# An antibody Fv against a RelE/ParE family toxin

A helical glutamate stands out in this binding site: in the starting model, residues from both antibody chains converge on it, beside a patch of hydrophobic side chains. The target is a type II toxin-antitoxin system RelE/ParE family toxin from the Chryseobacterium group.

Target sequence: MFRVIWSHQAESDYLDTLQYWIRHNKSIKYSSKLMAEVEKKEKLIAENPNIGSPSEIDDVKYVLIDKNFSMYYRVNKEVIEILAFWDNRRDPENLNI

Starting Fv: VH: QVQLKQSGAELVRPGASVKLSCKASGYTFTDNYINWLKKRPGQGLEWIARIDPENGKTYYNENFKDKATLTAEKSSSNVYMQLSSLTSEDSAVYFCARQNLSVTFLRRHGMDVWGTGTTVTVSS VL: DIVMTQSQKFMSTSGGDRVSITCKTSQNELFRTAWFQQKPGQSPKLLIYSALRRDTGVSDRFTGSGSGTEFIFTISYAQSEDLADYFCHQLSNGIFTFGAGTKLELK

Computed backbone of the complex, before any changes:
């Protein structure tokens, strides 16, 4: 089982997203659900590193979290690097990994 | 079941050294960090240091770098903390605690399993 | 040098009431916080990780909320077995810091 490491940018984007939805919805309900989905996918890619869809960047794959968000990752030796926590509604040309 | 078992109480003289132990069971010893913490009456918890049992790498709170030394013994699933040059200020309860390095990012923000503590009393 | 503040040193309960404990941080920790319970003579027990998530086997009576610089721990129906010290902590740049704790007592 691979160890998963988050980039500083991916970590910040993910946690900022959780806080945004608590403030916007005035409820922790969606952010709690999103936390559960991210943990599930994180475990899934640690157990199955090749399960993600290929991206336009060599050696970078992604998994859907839900309809709104994706996790982009790279397998490096025995480590999985989460490179981006991405809002799927954003222009894909702005993805900077 | 995941447990951290700590060695018994220590009564020691000023200037001596003491070696405290923390035995891990119920999980793969090398997959998680072990942290050590100090608790004195009327004061909050202080983080001392942590060790990666896989490779023995340590990271110390600057305030404890000349006081504490952490080691790990893979064969017995033990982590040790040696406290040197003891003074009355070192009288405290010392805890070991597991920092879970599971694959999930969110779970790494806490220490999920704690030992019961070892009381060290430094008296003349 | 992050400071974590639990403004209430003591809280009282008659049993069956709702108890809330607040932990404030000196900088934005988002969800990098946790809550522990410690009963006299016992080791600390993790209840809530990442501000919002109950650890495995923790009763639904315990909840965490908040983000950023203010975090709240709530017991929905306080029971005699809940009489303990409760403290928050956070992890930032590999360093743990702790609140001073809040003691829940019987009225």
């Amino acid at each position: 089982m691979f160890r998963v490491i988050w980039s500083h940018q991916a970590e910040s984007d993910y946690l900022d997203t959780l806080q945004y939805w608590i403030r916007h919805n005035k409820s922790i309900k969606y952010s709690s659900k999103l936390m559960a989905e991210v943990e599930k996918k994180e475990k899934l890619i640690a157990e199955n590193p090749n399960i993600g869809s290929p991206s336009e960047i060599d050696d970078v794959k992604y998994v859907l979290i839900d309809k709104n968000f994706s996790m982009y990752y790279r397998v490096n030796k025995e480590v999985i690097e989460i490179l981006a926590f991405w809002d799927n509604r954003r222009d894909p040309e702005n993805l900077n990994i | 079941q995941v447990q951290l078992k700590q060695s018994g109480a220590e009564l020691v003289r000023p200037g001596a050294s003491v070696k405290l132990s923390c035995k891990a069971s119920g999980y793969t010893f090398t997959d998680n960090y072990i942290n050590w913490l100090k608790k004195r009456p009327g004061q909050g918890l202080e983080w001392i240091a942590r060790i990666d049992p896989e490779n023995g790498k340590t990271y110390y709170n600057e305030n404890f770098k000349d006081k504490a030394t952490l080691t790990a013994e893979k064969s017995s699933s033990n982590v040790y903390m040696q406290l040197s040059s003891l003074t009355s200020e070192d009288s405290a309860v010392y805890f070991c605690a597991r920092q879970n390095l599971s694959v999930t990012f969110l779970r790494r923000h806490g220490m999920d399993v704690w030992g019961t503590g070892t009381t060290v009393t430094v008296s003349s | 040098d992050i400071v974590m503040t639990q403004s209430q040193k003591f809280m009282s309960t008659s049993g069956g009431d709702r108890v809330s404990i607040t932990c404030k941080t000196s900088q934005n920790e988002l969800f990098r916080t946790a809550w522990f319970q410690q009963k006299p003579g016992q080791s600390p027990k993790l209840l809530i990780y990442s501000a919002l998530r109950r650890d495995t086997g923790v009763s639904d009576r315990f909840t965490g909320s908040g983000s950023g610089t203010e975090f709240i721990f709530t017991i929905s129906y306080a029971q005699s077995e809940d009489l303990a010290d409760y403290f928050c902590h956070q992890l930032s740049n590999g360093i743990f810091t702790f609140g001073a704790g809040t003691k829940l007592e019987l009225k």

All structures are models, and every verdict on binding is a prediction drawn from them, not a measurement. Residues are numbered sequentially along each chain, not by an antibody numbering scheme. Each mutant is compared with the parent, the best design up to that point.

## The helical face and the CDR-H3 tip

Light-chain F31S, in CDR-L1, makes predicted binding far weaker. The phenylalanine lies against target L18, Q19, I22 and M35, whereas the serine mutant yields no reliable model of the complex. The ring probably anchors the loop on a largely nonpolar surface that a small hydroxyl side chain cannot cover.

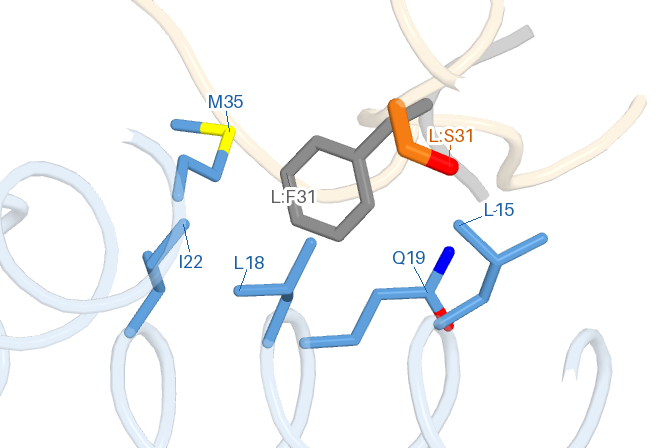
Light-chain F31S near target L15, L18, Q19, I22 and M35, with the old side chain gray, the new one orange and target residues blue. Each close-up shows one of several predicted models, with close polar atoms joined by dashes; the discussion ignores those that don't recur across predictions.

With heavy-chain F105L, in CDR-H3, predicted affinity rises sharply. Leucine gives up target L15 but retains the packing on W6, E11 and Y14 and the backbone hydrogen bond to E42. Heavy-chain E54 gains a salt bridge to target R3, and heavy-chain T104 reaches target K43. The smaller hydrophobe may let the loop seat more comfortably. This mutant becomes the parent.

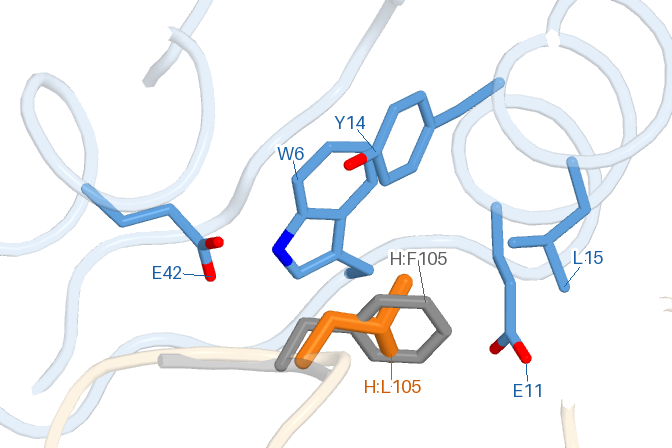
Heavy-chain F105L with target W6, E11, Y14, L15 and E42.

## Around target E39 and M35

Combining heavy-chain S102G and T104S with light-chain R53M makes predicted binding stronger. Heavy-chain position 102, previously just grazing the target, forms a backbone-to-backbone hydrogen bond with strand residue V4. Heavy-chain S104 still hydrogen-bonds to target E39 but no longer packs on E42 or K43. In CDR-L2, methionine preserves the packing on target M35 and A36 without arginine's salt bridge to E39, and the heavy-chain E54 bridge also disappears. No edit can be credited alone, and all three carry forward.

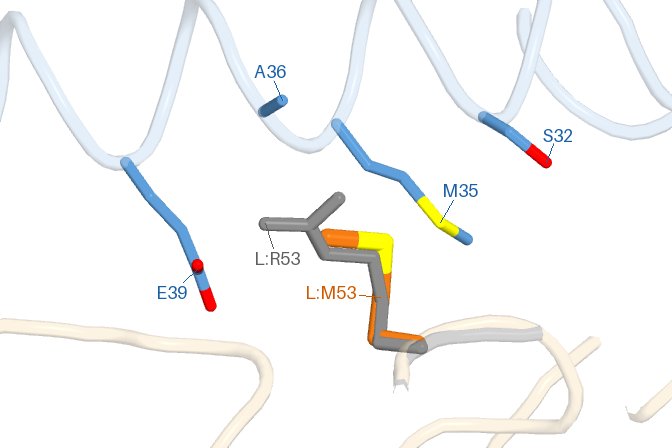
Light-chain R53M with target S32, M35, A36 and E39.

The mutant bearing heavy-chain S104M and light-chain R32M and Y49H ranks far worse. Heavy-chain M104 packs on target E39 and E42 but loses the hydroxyl's bond to E39, which light-chain H49, in the framework, only brushes. Light-chain M32 cannot reproduce arginine's salt bridge to target E11. Removing several polar partners from these carboxylates at once may explain the drop.

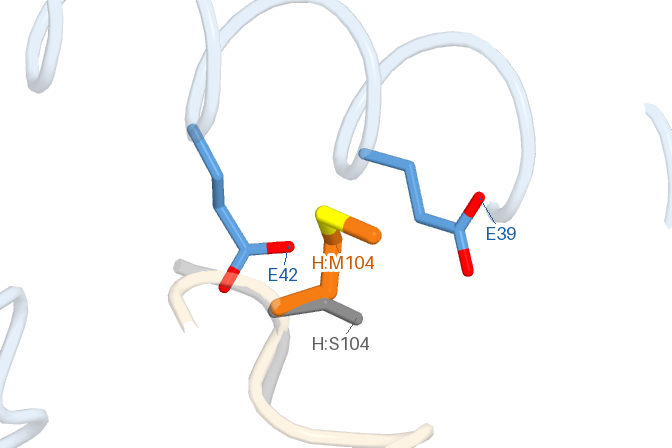
Heavy-chain S104M beside target E39 and E42.

Predicted affinity falls steeply with heavy-chain R107H and light-chain Y49S and L52V. The first two edits remove a salt bridge and a hydrogen bond to target E39, and heavy-chain S104 loses its bond to that glutamate too. Light-chain V52 still touches target M35 but falls short of I28. Polar and nonpolar losses coincide, so their shares are unclear.

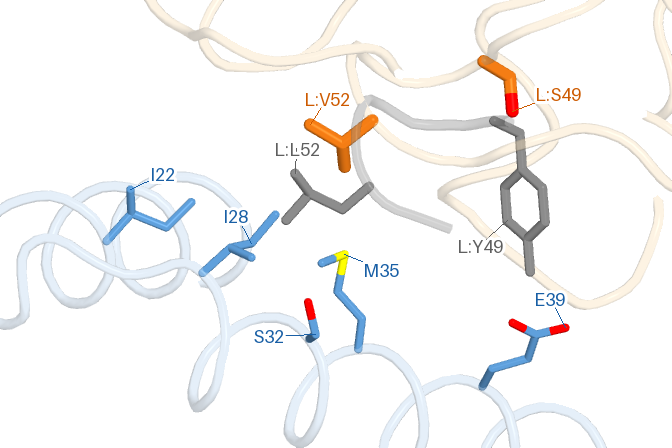
Light-chain L52V and Y49S with target I22, I28, S32, M35 and E39.

Light-chain L52Y on its own ranks much worse. Tyrosine keeps target I28 but trades M35 for I22. Elsewhere, light-chain L30, S65 and S67 lose contacts with target L15, I28 and Q19, respectively. The bulkier ring plausibly shifts how the light chain sits on the helices.

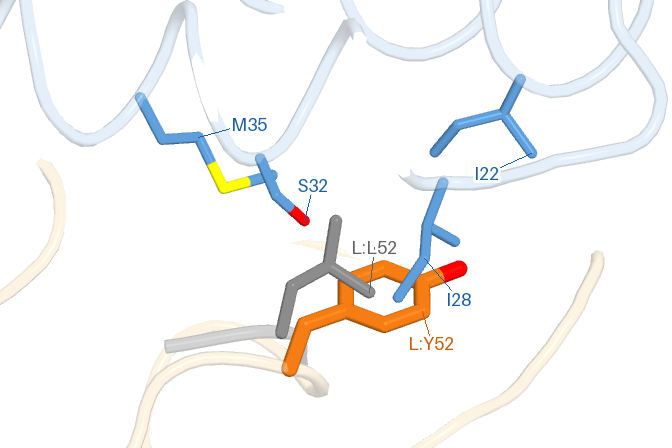
Light-chain L52Y among target I22, I28, S32 and M35.

## CDR-H3 and its neighbors

For heavy-chain L105G and L106Q with light-chain L30I, predicted binding is much weaker. Glycine retains the backbone bond to target E42 but abandons the packing on W6, E11 and Y14. Glutamine hydrogen-bonds to target Y14 and the M35 backbone, while no longer packing on M35. Light-chain I30 loses target L15 and only skims Q19. The new polar contacts apparently fail to repay the lost hydrophobic burial.

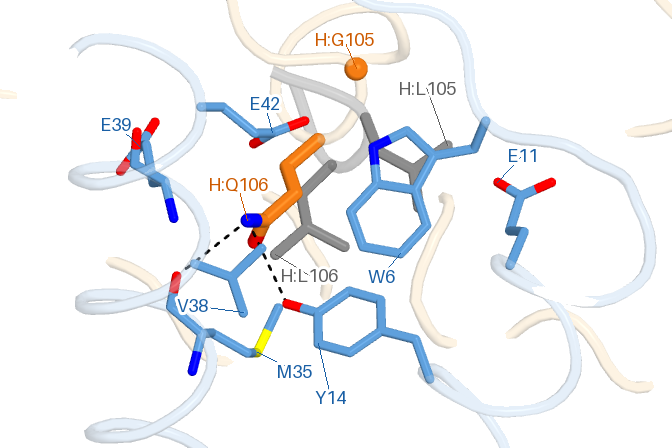
Heavy-chain L106Q and L105G with target W6, E11, Y14, M35, E39 and E42.

Heavy-chain R108T brings a large fall in predicted affinity. Arginine hydrogen-bonds to the backbone of target V4, whereas threonine makes no lasting contact. Heavy-chain G102 also releases V4, and heavy-chain S104 switches its hydrogen bond from target E39 to E42. Reaching the strand seems to require a long donor.

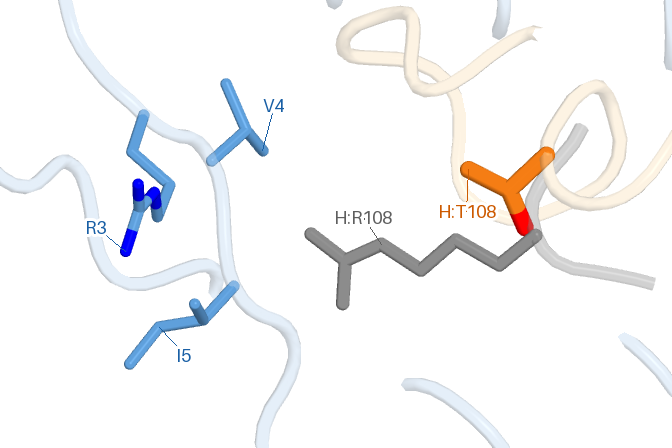
Heavy-chain R108T near target R3, V4 and I5.

The heavy-chain R107V mutant ranks far below the parent. Valine packs against target E39 where arginine forms a salt bridge, and heavy-chain G102 and S104 change as in the preceding mutant. A nonpolar group is probably a poor neighbor for the carboxylate, and the β-branched residue may also disturb the loop.

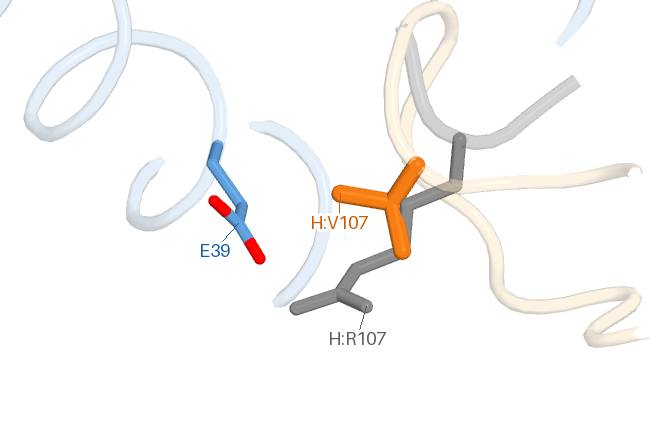
Heavy-chain R107V beside target E39.

Heavy-chain R107L and R108S, together with light-chain S92Y, leave predicted binding far weaker. Neither heavy-chain replacement holds a steady contact, so the arginines' links to target E39 and V4 both vanish. Light-chain position 92, in CDR-L3, makes no stable contact as either residue. The result agrees with the single arginine edits.

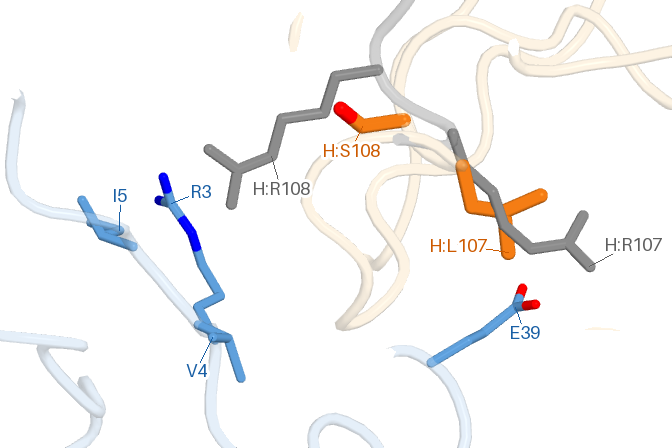
Heavy-chain R107L and R108S with target R3, V4, I5 and E39.

## Framework and CDR positions around the central loop

Light-chain Y49E leaves predicted affinity about level. Tyrosine's hydrogen bond and packing with target E39 disappear, and glutamate finds no steady partner. Bonds from heavy-chain G102 to target V4, heavy-chain S104 to target E39 and light-chain R32 to target E11 go as well, while S104 gains one to target E42. The contacts do not explain this tolerance, but it suggests that none of the lost bonds is indispensable. The parent stays.

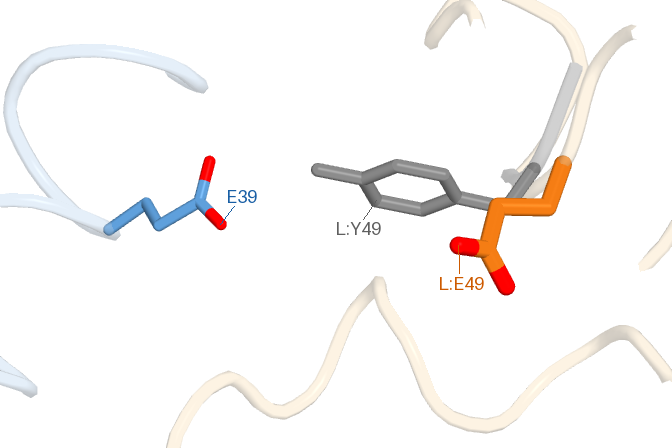
Light-chain Y49E near target E39.

A mutant with heavy-chain N32A, R107L and R108S ranks much worse. Heavy-chain position 32, in CDR-H1, has no stable contact before or after. This time heavy-chain L107 packs on target L15 and M35, and the backbone bond to target V4 passes from heavy-chain G102 to V103. Heavy-chain S108 remains unengaged. The rearrangement does not appear to compensate for the missing arginines.

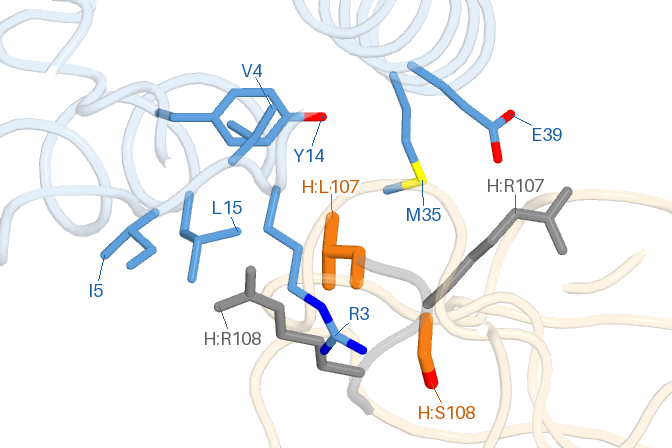
Heavy-chain R107L and R108S with target R3, V4, I5, Y14, L15, M35 and E39.

Predicted affinity rises with heavy-chain H109F, in CDR-H3. Histidine has no persistent contact, but phenylalanine packs on target L15, as light-chain F31 now does too. Better burial of that leucine likely outweighs the loss of two interactions, heavy-chain G102 with target V4 and heavy-chain R107 with target E39. The latter loss hints that R107 contributes more than a salt bridge. The edit joins the parent.

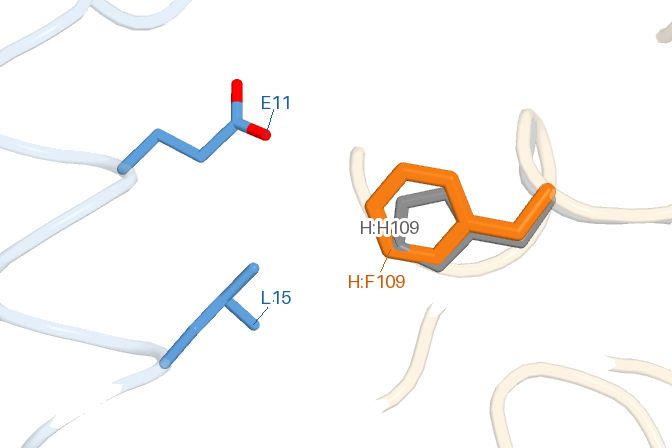
Heavy-chain H109F with target E11 and L15.

Heavy-chain K57N, in CDR-H2, ranks about the same and is not kept. Neither lysine nor asparagine engages the target steadily, consistent with a position outside the interface.

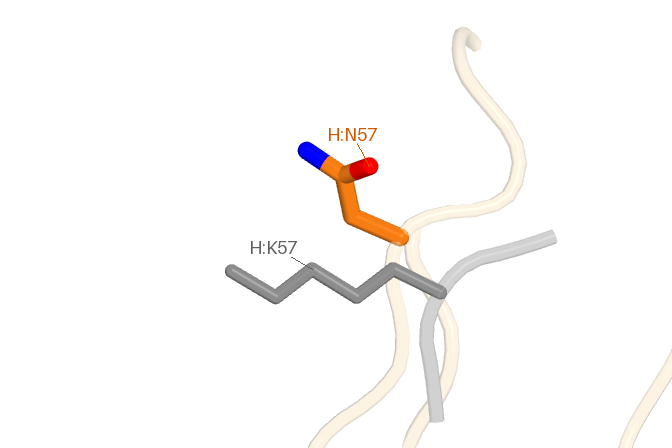
Heavy-chain K57N, with no target residue close enough to draw.

With heavy-chain R107L and light-chain L30G and M53R, predicted binding is far weaker. Light-chain R53 restores its salt bridge to target E39, and heavy-chain L107 packs on target Y14 and L15, where the parent's arginine merely grazes E39. However, light-chain G30 surrenders target L15 and Q19, and heavy-chain R108 loses its bond to target V4. These losses may dominate, though the edits cannot be separated.

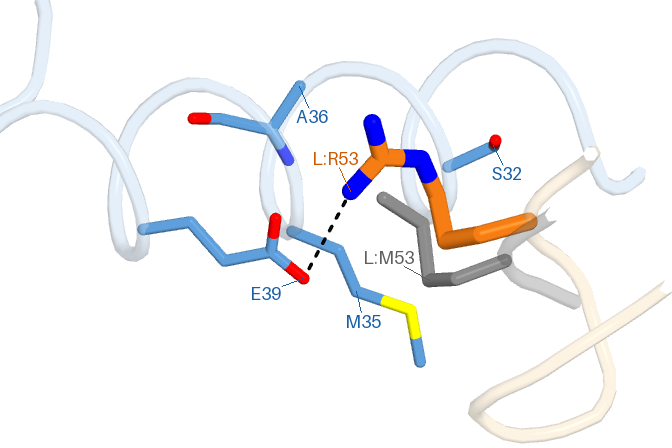
Light-chain M53R beside target S32, M35, A36 and E39.

Heavy-chain N32A alone produces no appreciable change in predicted affinity and is not retained. Neither side chain makes a lasting target contact. This points to the arginine replacements as the likely cost in the earlier mutant containing N32A.

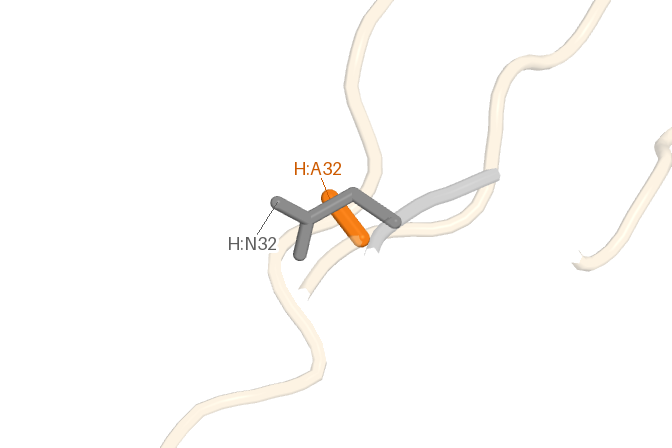
Heavy-chain N32A, with no target residue near enough to show.

## The complete interface

The best design carries heavy-chain S102G, T104S, F105L and H109F and light-chain R53M. It ranks far better than the starting Fv, and its interface is modeled with confidence.

Final Fv: VH: QVQLKQSGAELVRPGASVKLSCKASGYTFTDNYINWLKKRPGQGLEWIARIDPENGKTYYNENFKDKATLTAEKSSSNVYMQLSSLTSEDSAVYFCARQNLGVSLLRRFGMDVWGTGTTVTVSS VL: DIVMTQSQKFMSTSGGDRVSITCKTSQNELFRTAWFQQKPGQSPKLLIYSALMRDTGVSDRFTGSGSGTEFIFTISYAQSEDLADYFCHQLSNGIFTFGAGTKLELK

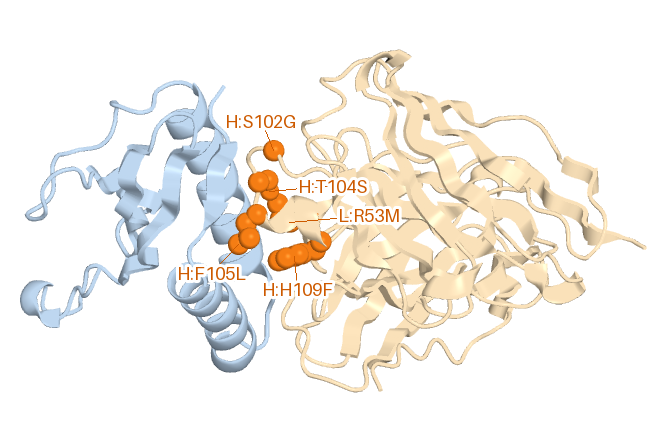
The final complex, with the target pale blue, the binder pale orange and side chains that differ from the start as orange spheres.

The predictions favor well-fitted hydrophobic coverage of the target helices. In the heavy chain, that means leucine rather than phenylalanine at 105, against target W6, E11 and Y14, and phenylalanine at 109, against target L15. Heavy-chain V103 and L106 add packing, though neither is tested alone. In the light chain, the models favor a large hydrophobe such as F31 over target L18, Q19, I22 and M35, and leucine at 52 spanning target I28 and M35, with L30 and M53 alongside.

Among polar residues, the predictions favor heavy-chain R108, which reaches the target V4 backbone, and heavy-chain R107, whose every replacement occurs in a much worse mutant even though its salt bridge does not persist. Heavy-chain S104 and light-chain Y49 serve target E39, and light-chain R32 pairs with target E11, but these bonds look more dispensable. The models argue against shrinking light-chain F31, enlarging light-chain L52 to tyrosine, replacing either CDR-H3 arginine with a short side chain, or trading hydrophobic packing for extra polar contacts.